# A helical minibinder on the strands and loops of a DUF3122 protein

The surface covered by the binder was a stretch of β-strands bordered by loops, mixing hydrophobic and charged side chains. It belonged to a DUF3122 domain-containing protein from Nostocaceae, and an 83-residue minibinder lay against it with two helices.

Target sequence: MQLEDTPEEILYRSQEKLNDELGNYWQVILFKRVNSNSNKISSINLRLVGFPGSQELPHPLPLKITTDTGKVLTAPDIFLDEAPAPTIAQYNFKDVLPQLSTQELLIGIPVGKQHFINLSIPKYVVQEWQEIALKS

Starting binder: KKKKKKKKKKKKKKNKKMIEIMLEIIEDLFFLFIKTWKRYRKDVKNNGPDSKEAKEDLKELKQIIAAIIENISDFIKFLKKIQ

Predicted starting complex, target first:
Amino acid sequence: MQLEDTPEEILYRSQEKLNDELGNYWQVILFKRVNSNSNKISSINLRLVGFPGSQELPHPLPLKITTDTGKVLTAPDIFLDEAPAPTIAQYNFKDVLPQLSTQELLIGIPVGKQHFINLSIPKYVVQEWQEIALKS
Amino acid sequence: KKKKKKKKKKKKKKNKKMIEIMLEIIEDLFFLFIKTWKRYRKDVKNNGPDSKEAKEDLKELKQIIAAIIENISDFIKFLKKIQ
Repeated sequence: MQLEDTPEEILYRSQEKLNDELGNYWQVILFKRVNSNSNKISSINLRLVGFPGSQELPHPLPLKITTDTGKVLTAPDIFLDEAPAPTIAQYNFKDVLPQLSTQELLIGIPVGKQHFINLSIPKYVVQEWQEIALKS
Repeated sequence: KKKKKKKKKKKKKKNKKMIEIMLEIIEDLFFLFIKTWKRYRKDVKNNGPDSKEAKEDLKELKQIIAAIIENISDFIKFLKKIQ
């Protein structure tokens, strides 16, 4: 977990290199920005950055999250028409993060409206996300 | 024209945000490289340079370098696009 300060925001960050069900690698980054004056949460986002060979992603499509209990959540796409590059995605996790347990979860990376590539988020990564959720 | 100026200002703000994201991504990859390099050196020390652990770390370092190069290329392409 890395802590980074700016004059007006505090950044809490988790970074992991994980592979999807096809064996392609992704940087998976959860980051939370908190206004240092008000202590209000400005944003909580999940960013996916594909390594060379990873699937190019269409936008906008929501991320699917399946919890350990089988509950299915969705996170809205931050990129409404295009991303900075084809294998970059970012999703608003502000509503999703409080609904997660500390157990392993499955994210469905949307490669089409009804097509997903699954990527498992290990328990230790979810635990780091929950530590971030509790910070202010 | 007022509508045209407002649309141009909104596009400039969007482009600035995109640049920020791309720079953050490149920075994150450098952090990942450093972390993996430290692990490589530790594995070489503990297990030798020909060990399975050291060879896997070296493969991972090469993958991270490739990702850095690709993301820098994407950044340059984006900058040329918005000129």

Structures and outcomes alike were computed rather than measured, with each change in binding reflecting a model's assessment of the predicted interface. Each mutant was built on and compared with the working design, the best binder up to that point.

## Helix 1 and the central strands

Consider binder Ile25 to Val, together with Glu56 to Gln. Ile25 had rested on the target's Arg47, Val49 and Ile88, while Glu56 had no stable contact. The pair improved predicted binding and was kept. Val25 retained the target's Val49 and Ile88, and binder Asp28 gained a salt bridge to its Arg47. The shorter side chain may have made room, although Gln56, still out of contact, could have contributed.

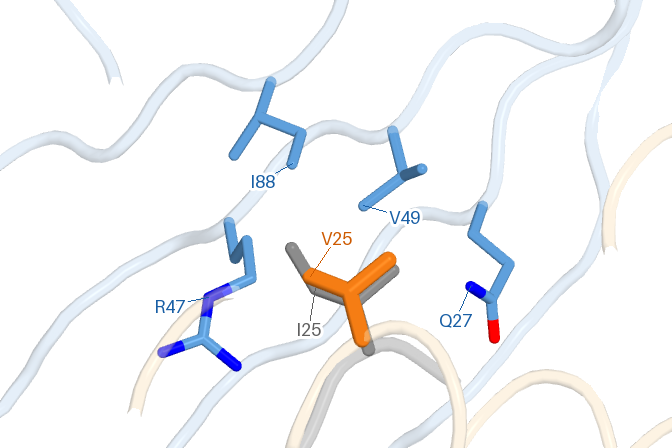
Ile25 to Val near target Arg47, Val49 and Ile88, with the old side chain gray, the new one orange and target residues blue. Each close-up shows one of several predicted models, with close polar atoms joined by dashes; some don't hold up in repeat predictions, and the text doesn't count them.

Next came Met18 to Asn, where methionine had touched the target's Ala83 and Pro84. For predicted binding, this was severely detrimental. No reliable pose emerged, perhaps because this design depended on hydrophobic cover for that loop.

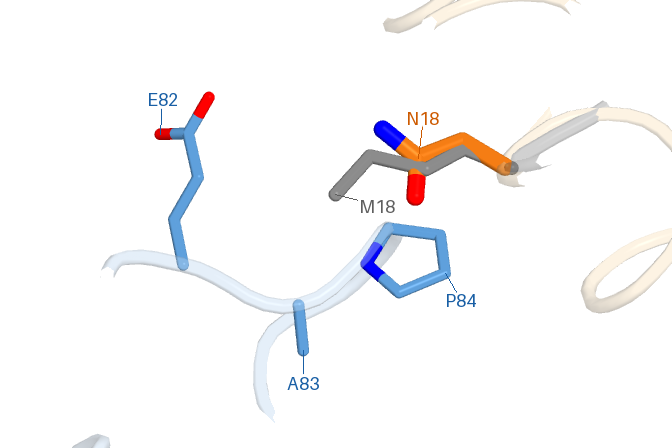
Met18 to Asn, overlaid on the earlier pose, beside target Glu82, Ala83 and Pro84.

Ile21 to Arg, Val25 to Trp, Ile64 to Glu and Ala66 to Arg came together. The old residues had met, respectively, the target's Phe79 and Pro84, Val49 and Ile88, Phe51, and, faintly, Pro52. Following these replacements, the complex showed greatly impaired predicted binding. The binder could not be placed confidently; charge and bulk at hydrophobic contacts were plausible causes.

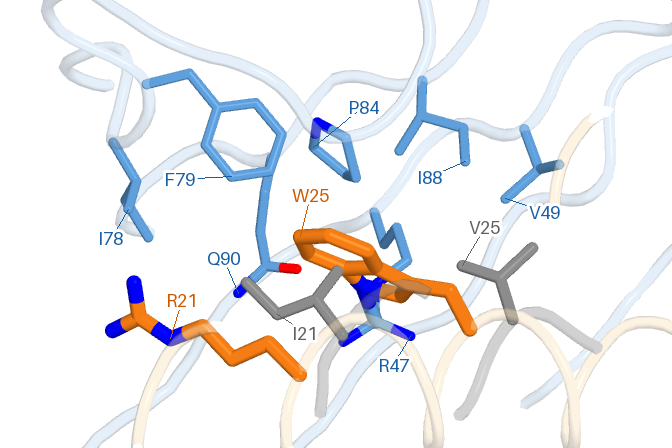
Val25 to Trp and Ile21 to Arg near target Val49, Phe79 and Ile88.

Leu29 to Phe changed a residue lying against the target's Gln27. With it installed, the mutant was predicted to be a superior binder and became the working design. Phe29 reached the target's Val49 and Phe51 as well as Gln27, suggesting that the ring filled space leucine had left empty.

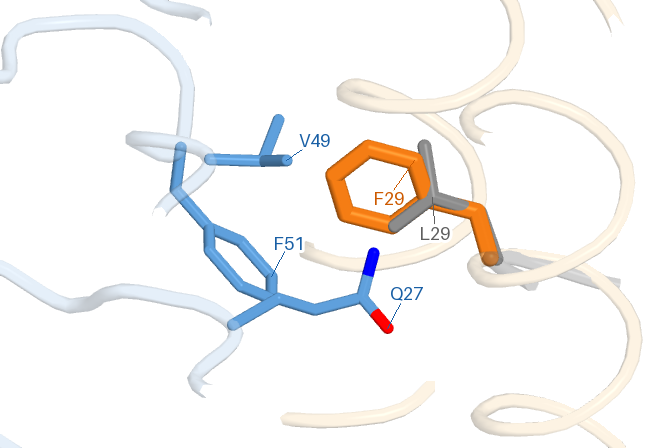
Leu29 to Phe among target Gln27, Val49 and Phe51.

## The charged rim and neighboring loops

Another mutant combined Lys14 to Ile, Phe31 to Leu, Glu60 to Asp and Glu70 to Leu. Lys14 and Glu60 had formed salt bridges with the target's Asp81 and Lys17, while Phe31 and Glu70 lay on its Arg13 and Pro52. Predicted affinity rose, and all four were carried forward. Ile14 lost contact and Leu31 only grazed the target, but Asp60 kept its bridge and binder Phe78 gained the target's Pro84. Leu70 plausibly suited that nonpolar Pro52 ring better, though its contribution was not isolated.

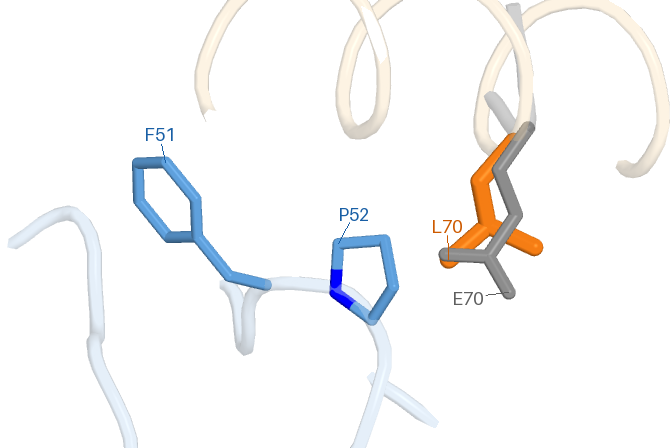
Glu70 to Leu beside target Phe51 and Pro52.

Consider next Val25 to Leu, Asp28 to Gly, Ile64 to Val and Asp74 to Asn. Asp28 had bridged the target's Arg13 and Arg47; the others had touched its Val49 and Ile88, Phe51, and Ala85, respectively. The set sharply worsened predicted binding. Leu25 and Val64 still packed, but Asn74 lost contact and Gly28 kept only a backbone hydrogen bond with the target's Gln15. Losing both salt bridges was a likely cost.

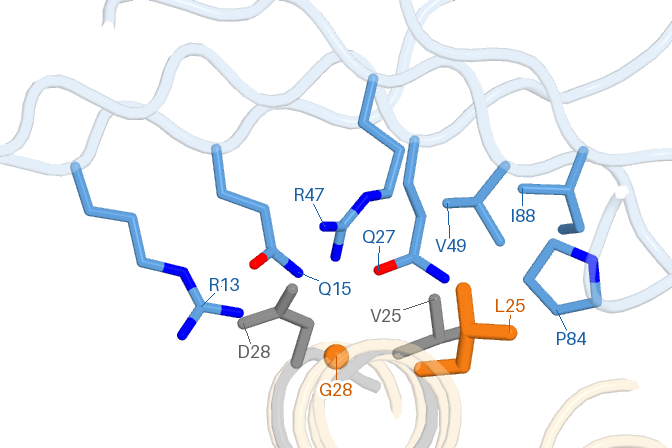
Val25 to Leu and Asp28 to Gly near target Arg13, Arg47 and Val49.

Glu24 to Tyr, Asp60 to Trp, Gln63 to Ile and Lys81 to Tyr replaced polar contacts. Glu24 had paired with the target's Arg33 and Arg47, Asp60 and Gln63 with its Lys17, and Lys81 with its Glu82. For predicted binding, the combination was highly detrimental. The pose became uncertain, possibly because those target charges lost their partners.

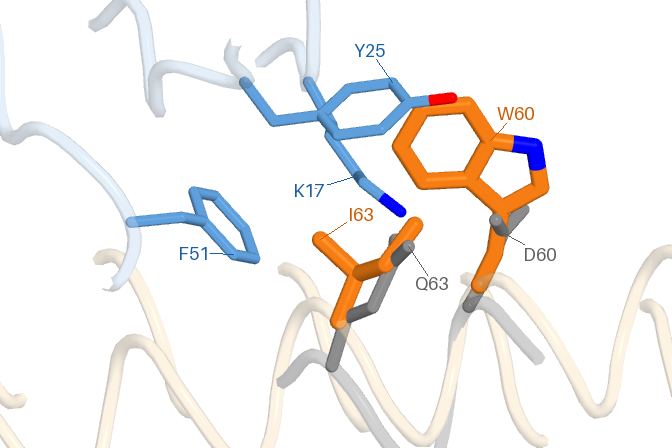
Asp60 to Trp and Gln63 to Ile, overlaid on the earlier pose, near target Lys17, Tyr25 and Phe51.

Val25 to Glu came with Asp60 to Glu, Gln63 to Asn and Lys81 to Asn, at contacts with the target's Val49, Ile88, Lys17 and Glu82. Afterward the complex showed much weaker predicted binding, with no dependable pose. Glu60 had been tolerated earlier, so a charge on the hydrophobic patch at position 25 was a stronger suspect.

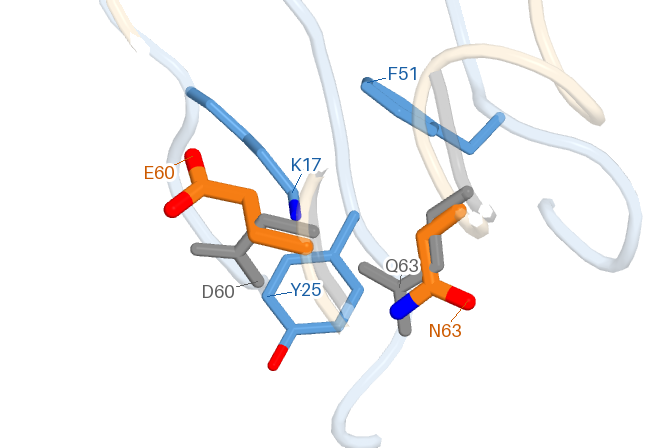
Gln63 to Asn and Asp60 to Glu, overlaid on the earlier pose, near target Lys17, Tyr25 and Phe51.

## Around the target's Phe79, Phe51 and Pro52

Ile21 to Gln and Ile64 to Val altered residues resting on the target's Phe79 and Phe51, respectively. With both installed, the binder was predicted to be far inferior. It had no convincing placement, perhaps because both aromatic rings lost hydrophobic cover.

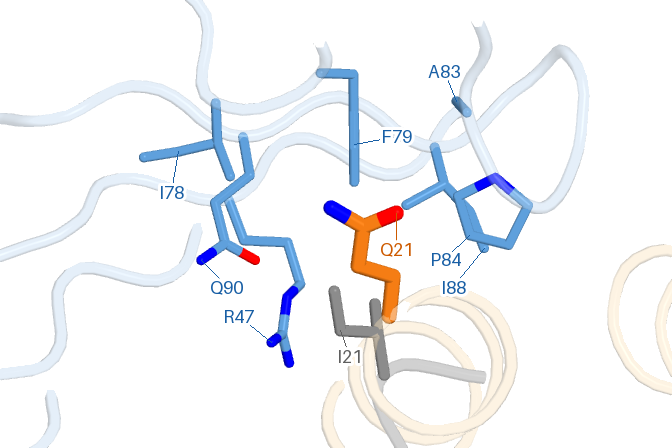
Ile21 to Gln, overlaid on the earlier pose, near target Phe79, Pro84 and Ile88.

Ala67 to Met enlarged a residue touching the target's Phe51. Predicted affinity fell. Met67 reached both Phe51 and Pro52 on the target, but binder Gln63, Ile64 and Leu70 each lost a packing contact, suggesting that it crowded its neighbors away.

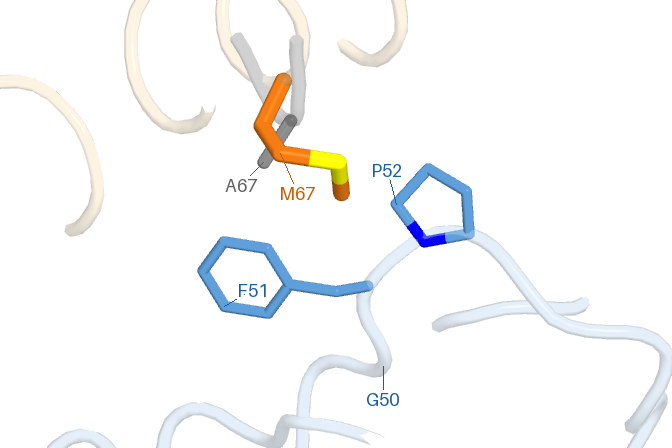
Ala67 to Met against target Gly50, Phe51 and Pro52.

Consider Leu32 to Glu with Leu70 to Phe. Leu32 had lain on the target's Gln15 and Lys17, and Leu70 on its Pro52. The pair greatly worsened predicted binding. The binder shifted, bringing Glu32 to the target's Pro52 and Phe70 to its Pro84 and Ile88. Either the new charge or the larger ring may have disturbed the original fit.

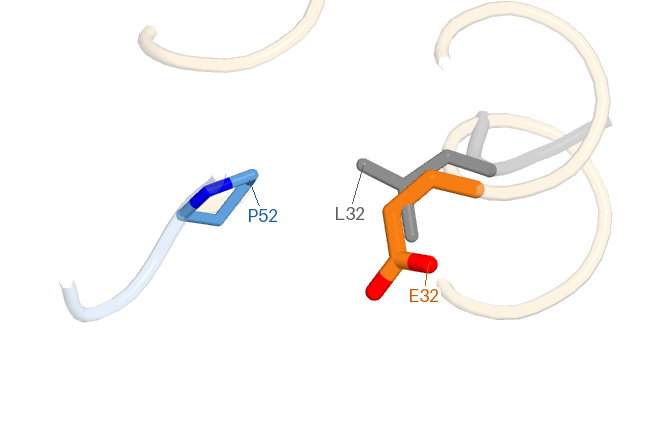
Leu32 to Glu near target Pro52, with the old binder overlaid on the new pose.

## The strand face and its edge at Gln15

Val25 to Gln, Asp28 to Tyr, Asp60 to Lys and Phe78 to Glu were combined. The two aspartates had paired with the target's Arg13, Arg47 and Lys17, while Val25 and Phe78 covered its Val49, Ile88 and Pro84. For predicted binding, this was strongly detrimental. No trustworthy pose remained, plausibly because charge pairing and hydrophobic packing were disrupted together.

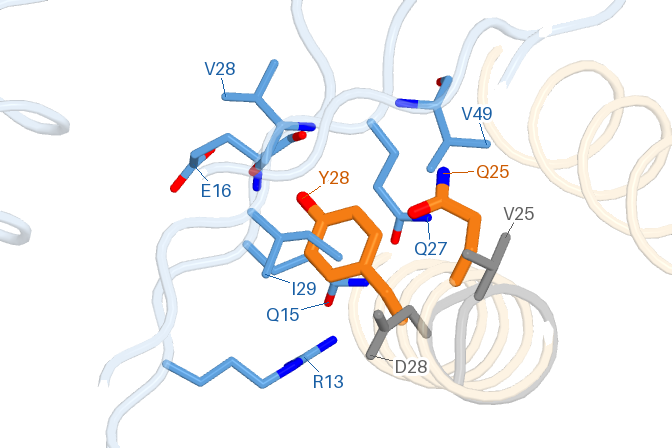
Asp28 to Tyr and Val25 to Gln, overlaid on the earlier pose, near target Arg13, Ile29 and Val49.

Val25 to Glu returned, now with Lys35 to Gln. Besides the valine's hydrophobic contacts, this involved the lysine's bonds to the target's Gln15 backbone and Glu16. Following the pair, the complex showed badly impaired predicted binding and an unresolved pose. Burying a carboxylate again looked costly, though losing Lys35 could also have mattered.

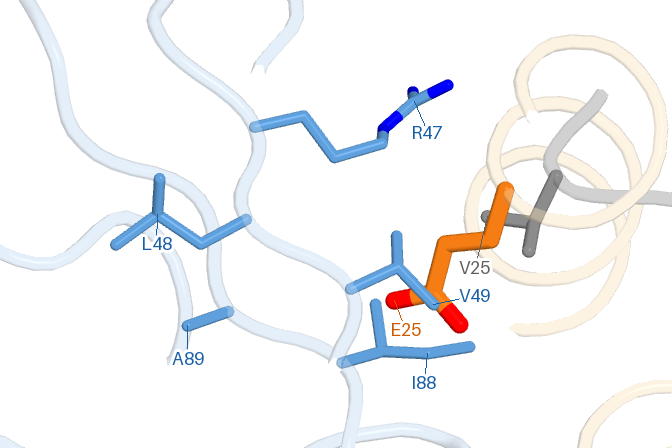
Val25 to Glu, overlaid on the earlier pose, near target Arg47, Val49 and Ile88.

Leu31 to Ile changed a residue that just brushed the target's Arg13 and Gln15. With it installed, the binder was predicted to be about equivalent, and Leu31 stayed. Isoleucine was equally peripheral. Binder Lys35 lost its bridge to the target's Glu16, suggesting that this bond was dispensable.

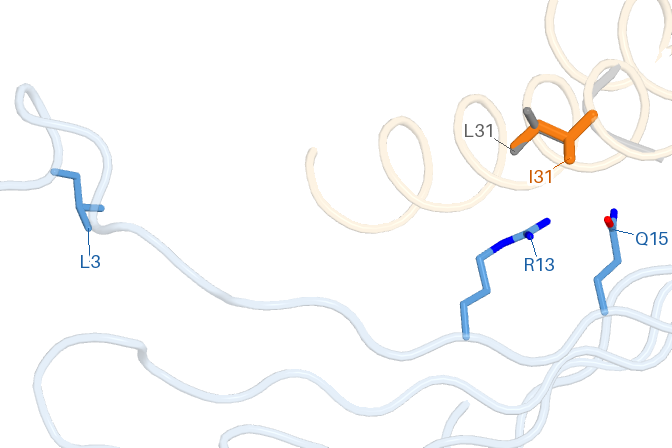
Leu31 to Ile beside target Arg13 and Gln15.

Glu24 to Gln, Asp60 to Tyr, Ala66 to Ser and Ala67 to Met followed. The acids had bridged the target's Arg33, Arg47 and Lys17, and the alanines adjoined its Pro52 and Phe51. Predicted affinity fell steeply. Gln24 hydrogen-bonded to the target's Arg47 and Tyr60 met its Lys17 and Tyr25, but the salt bridges were gone, probably compounding the cost of Met67.

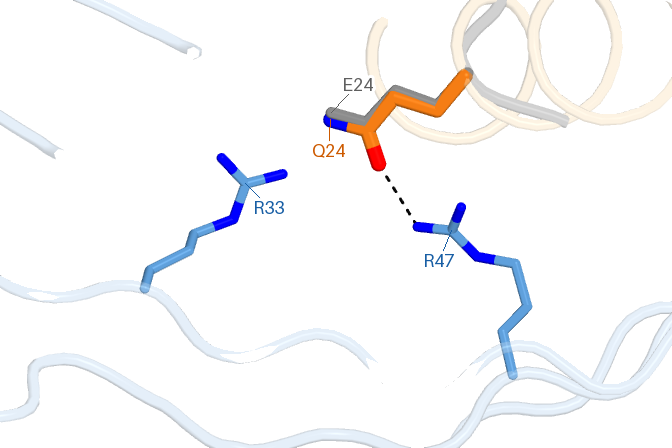
Glu24 to Gln facing target Arg33 and Arg47.

## The margins of the interface

Consider Met18 to Asn again, now with Leu70 to Gln. Met18 had covered the target's Phe79 and Pro84, and Leu70 its Pro52. The pair left predicted binding about the same and was not adopted. Both prolines stayed in contact, and binder Met22 gained the target's Ile88. Intervening replacements, or Gln70, may have made Asn18 tolerable; the contacts did not settle why.

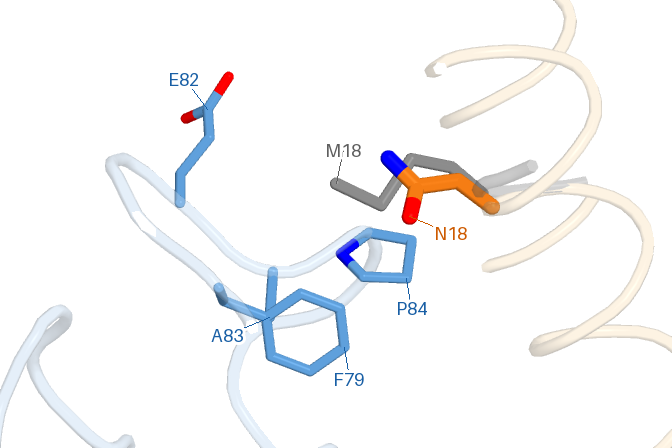
Met18 to Asn beside target Phe79, Ala83 and Pro84.

Lys35 to Arg changed the partner of the target's Gln15 backbone and Glu16. For predicted binding it was roughly neutral, and Lys35 remained. Arginine made the same bonds, as might be expected of another long, positive side chain.

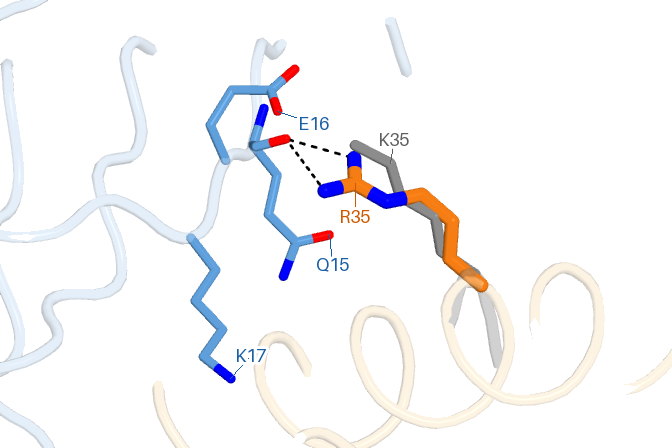
Lys35 to Arg near target Gln15, Glu16 and Lys17.

Ala66 to Glu and Ala67 to Gly replaced residues that grazed the target's Pro52 and touched its Phe51, respectively. The complex showed essentially unchanged predicted binding, and the alanines were retained. Both new residues merely skimmed the target's Pro52, suggesting that smallness mattered more than contact at position 67.

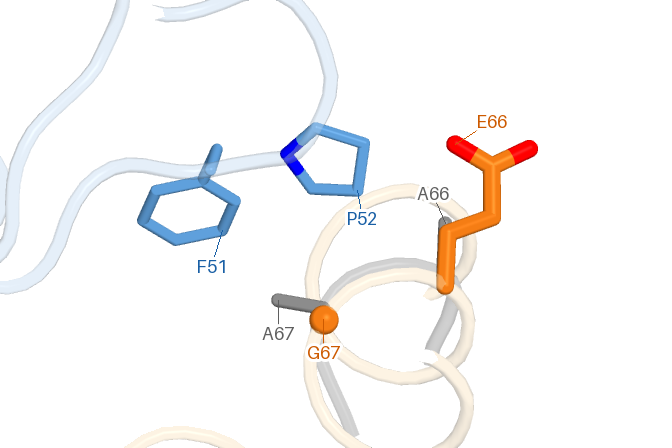
Ala67 to Gly and Ala66 to Glu beside target Phe51 and Pro52.

Leu32 to Lys, Lys35 to Ala, Gln63 to Met and Ile64 to Val altered contacts with the target's Gln15, Glu16, Lys17, Tyr25 and Phe51. With these installed, the binder was predicted to be much poorer. Its placement was uncertain; a new positive charge beside the target's Lys17 and lost hydrogen bonds were possible reasons.

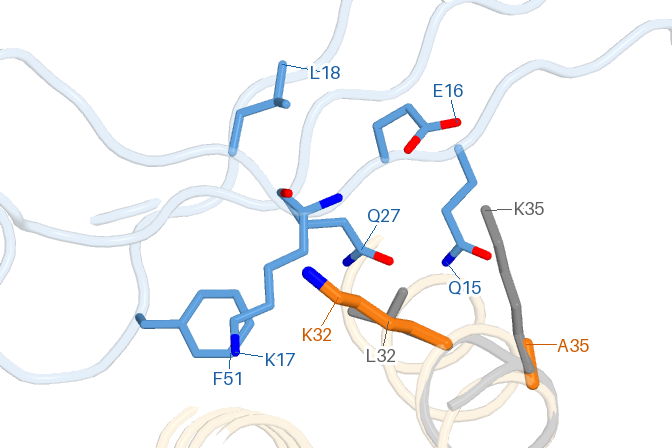
Leu32 to Lys and Lys35 to Ala, overlaid on the earlier pose, near target Gln15, Glu16 and Lys17.

## What this surface wants from a binder

The best design carried Ile14, Val25, Phe29, Leu31, Gln56, Asp60 and Leu70. Its modelled interface was confident, and its predicted binding far exceeded that of the start.

Final binder: KKKKKKKKKKKKKINKKMIEIMLEVIEDFFLLFIKTWKRYRKDVKNNGPDSKEAKQDLKDLKQIIAAIILNISDFIKFLKKIQ

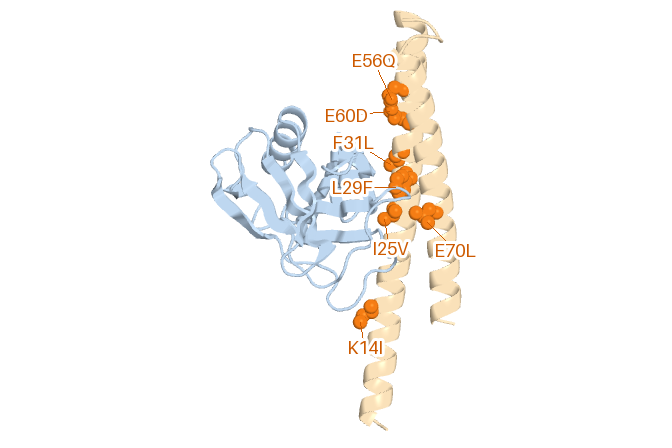
The final complex, with the target pale blue, the binder pale orange and side chains differing from the start as orange spheres.

The predictions favored a hydrophobic center: compact Val25 over the target's Val49 and Ile88, aromatic Phe29 reaching its Val49 and Phe51, and Ile21 and Ile64 on its Phe79 and Phe51. Around this, they favored acids at binder positions 24, 28 and 60 facing the target's Arg13, Arg33, Arg47 and Lys17, with Gln63 also bonding to that lysine. Binder positions 31 and 66 accepted some variation, 35 took either lysine or arginine, and 18 depended on context.

The predictions disfavored bulk at binder position 67. They also disfavored mutants with polar residues at 21 or 25, a large ring at 25, charge at 32 or missing rim acids, although those replacements always came alongside others, leaving their individual costs uncertain.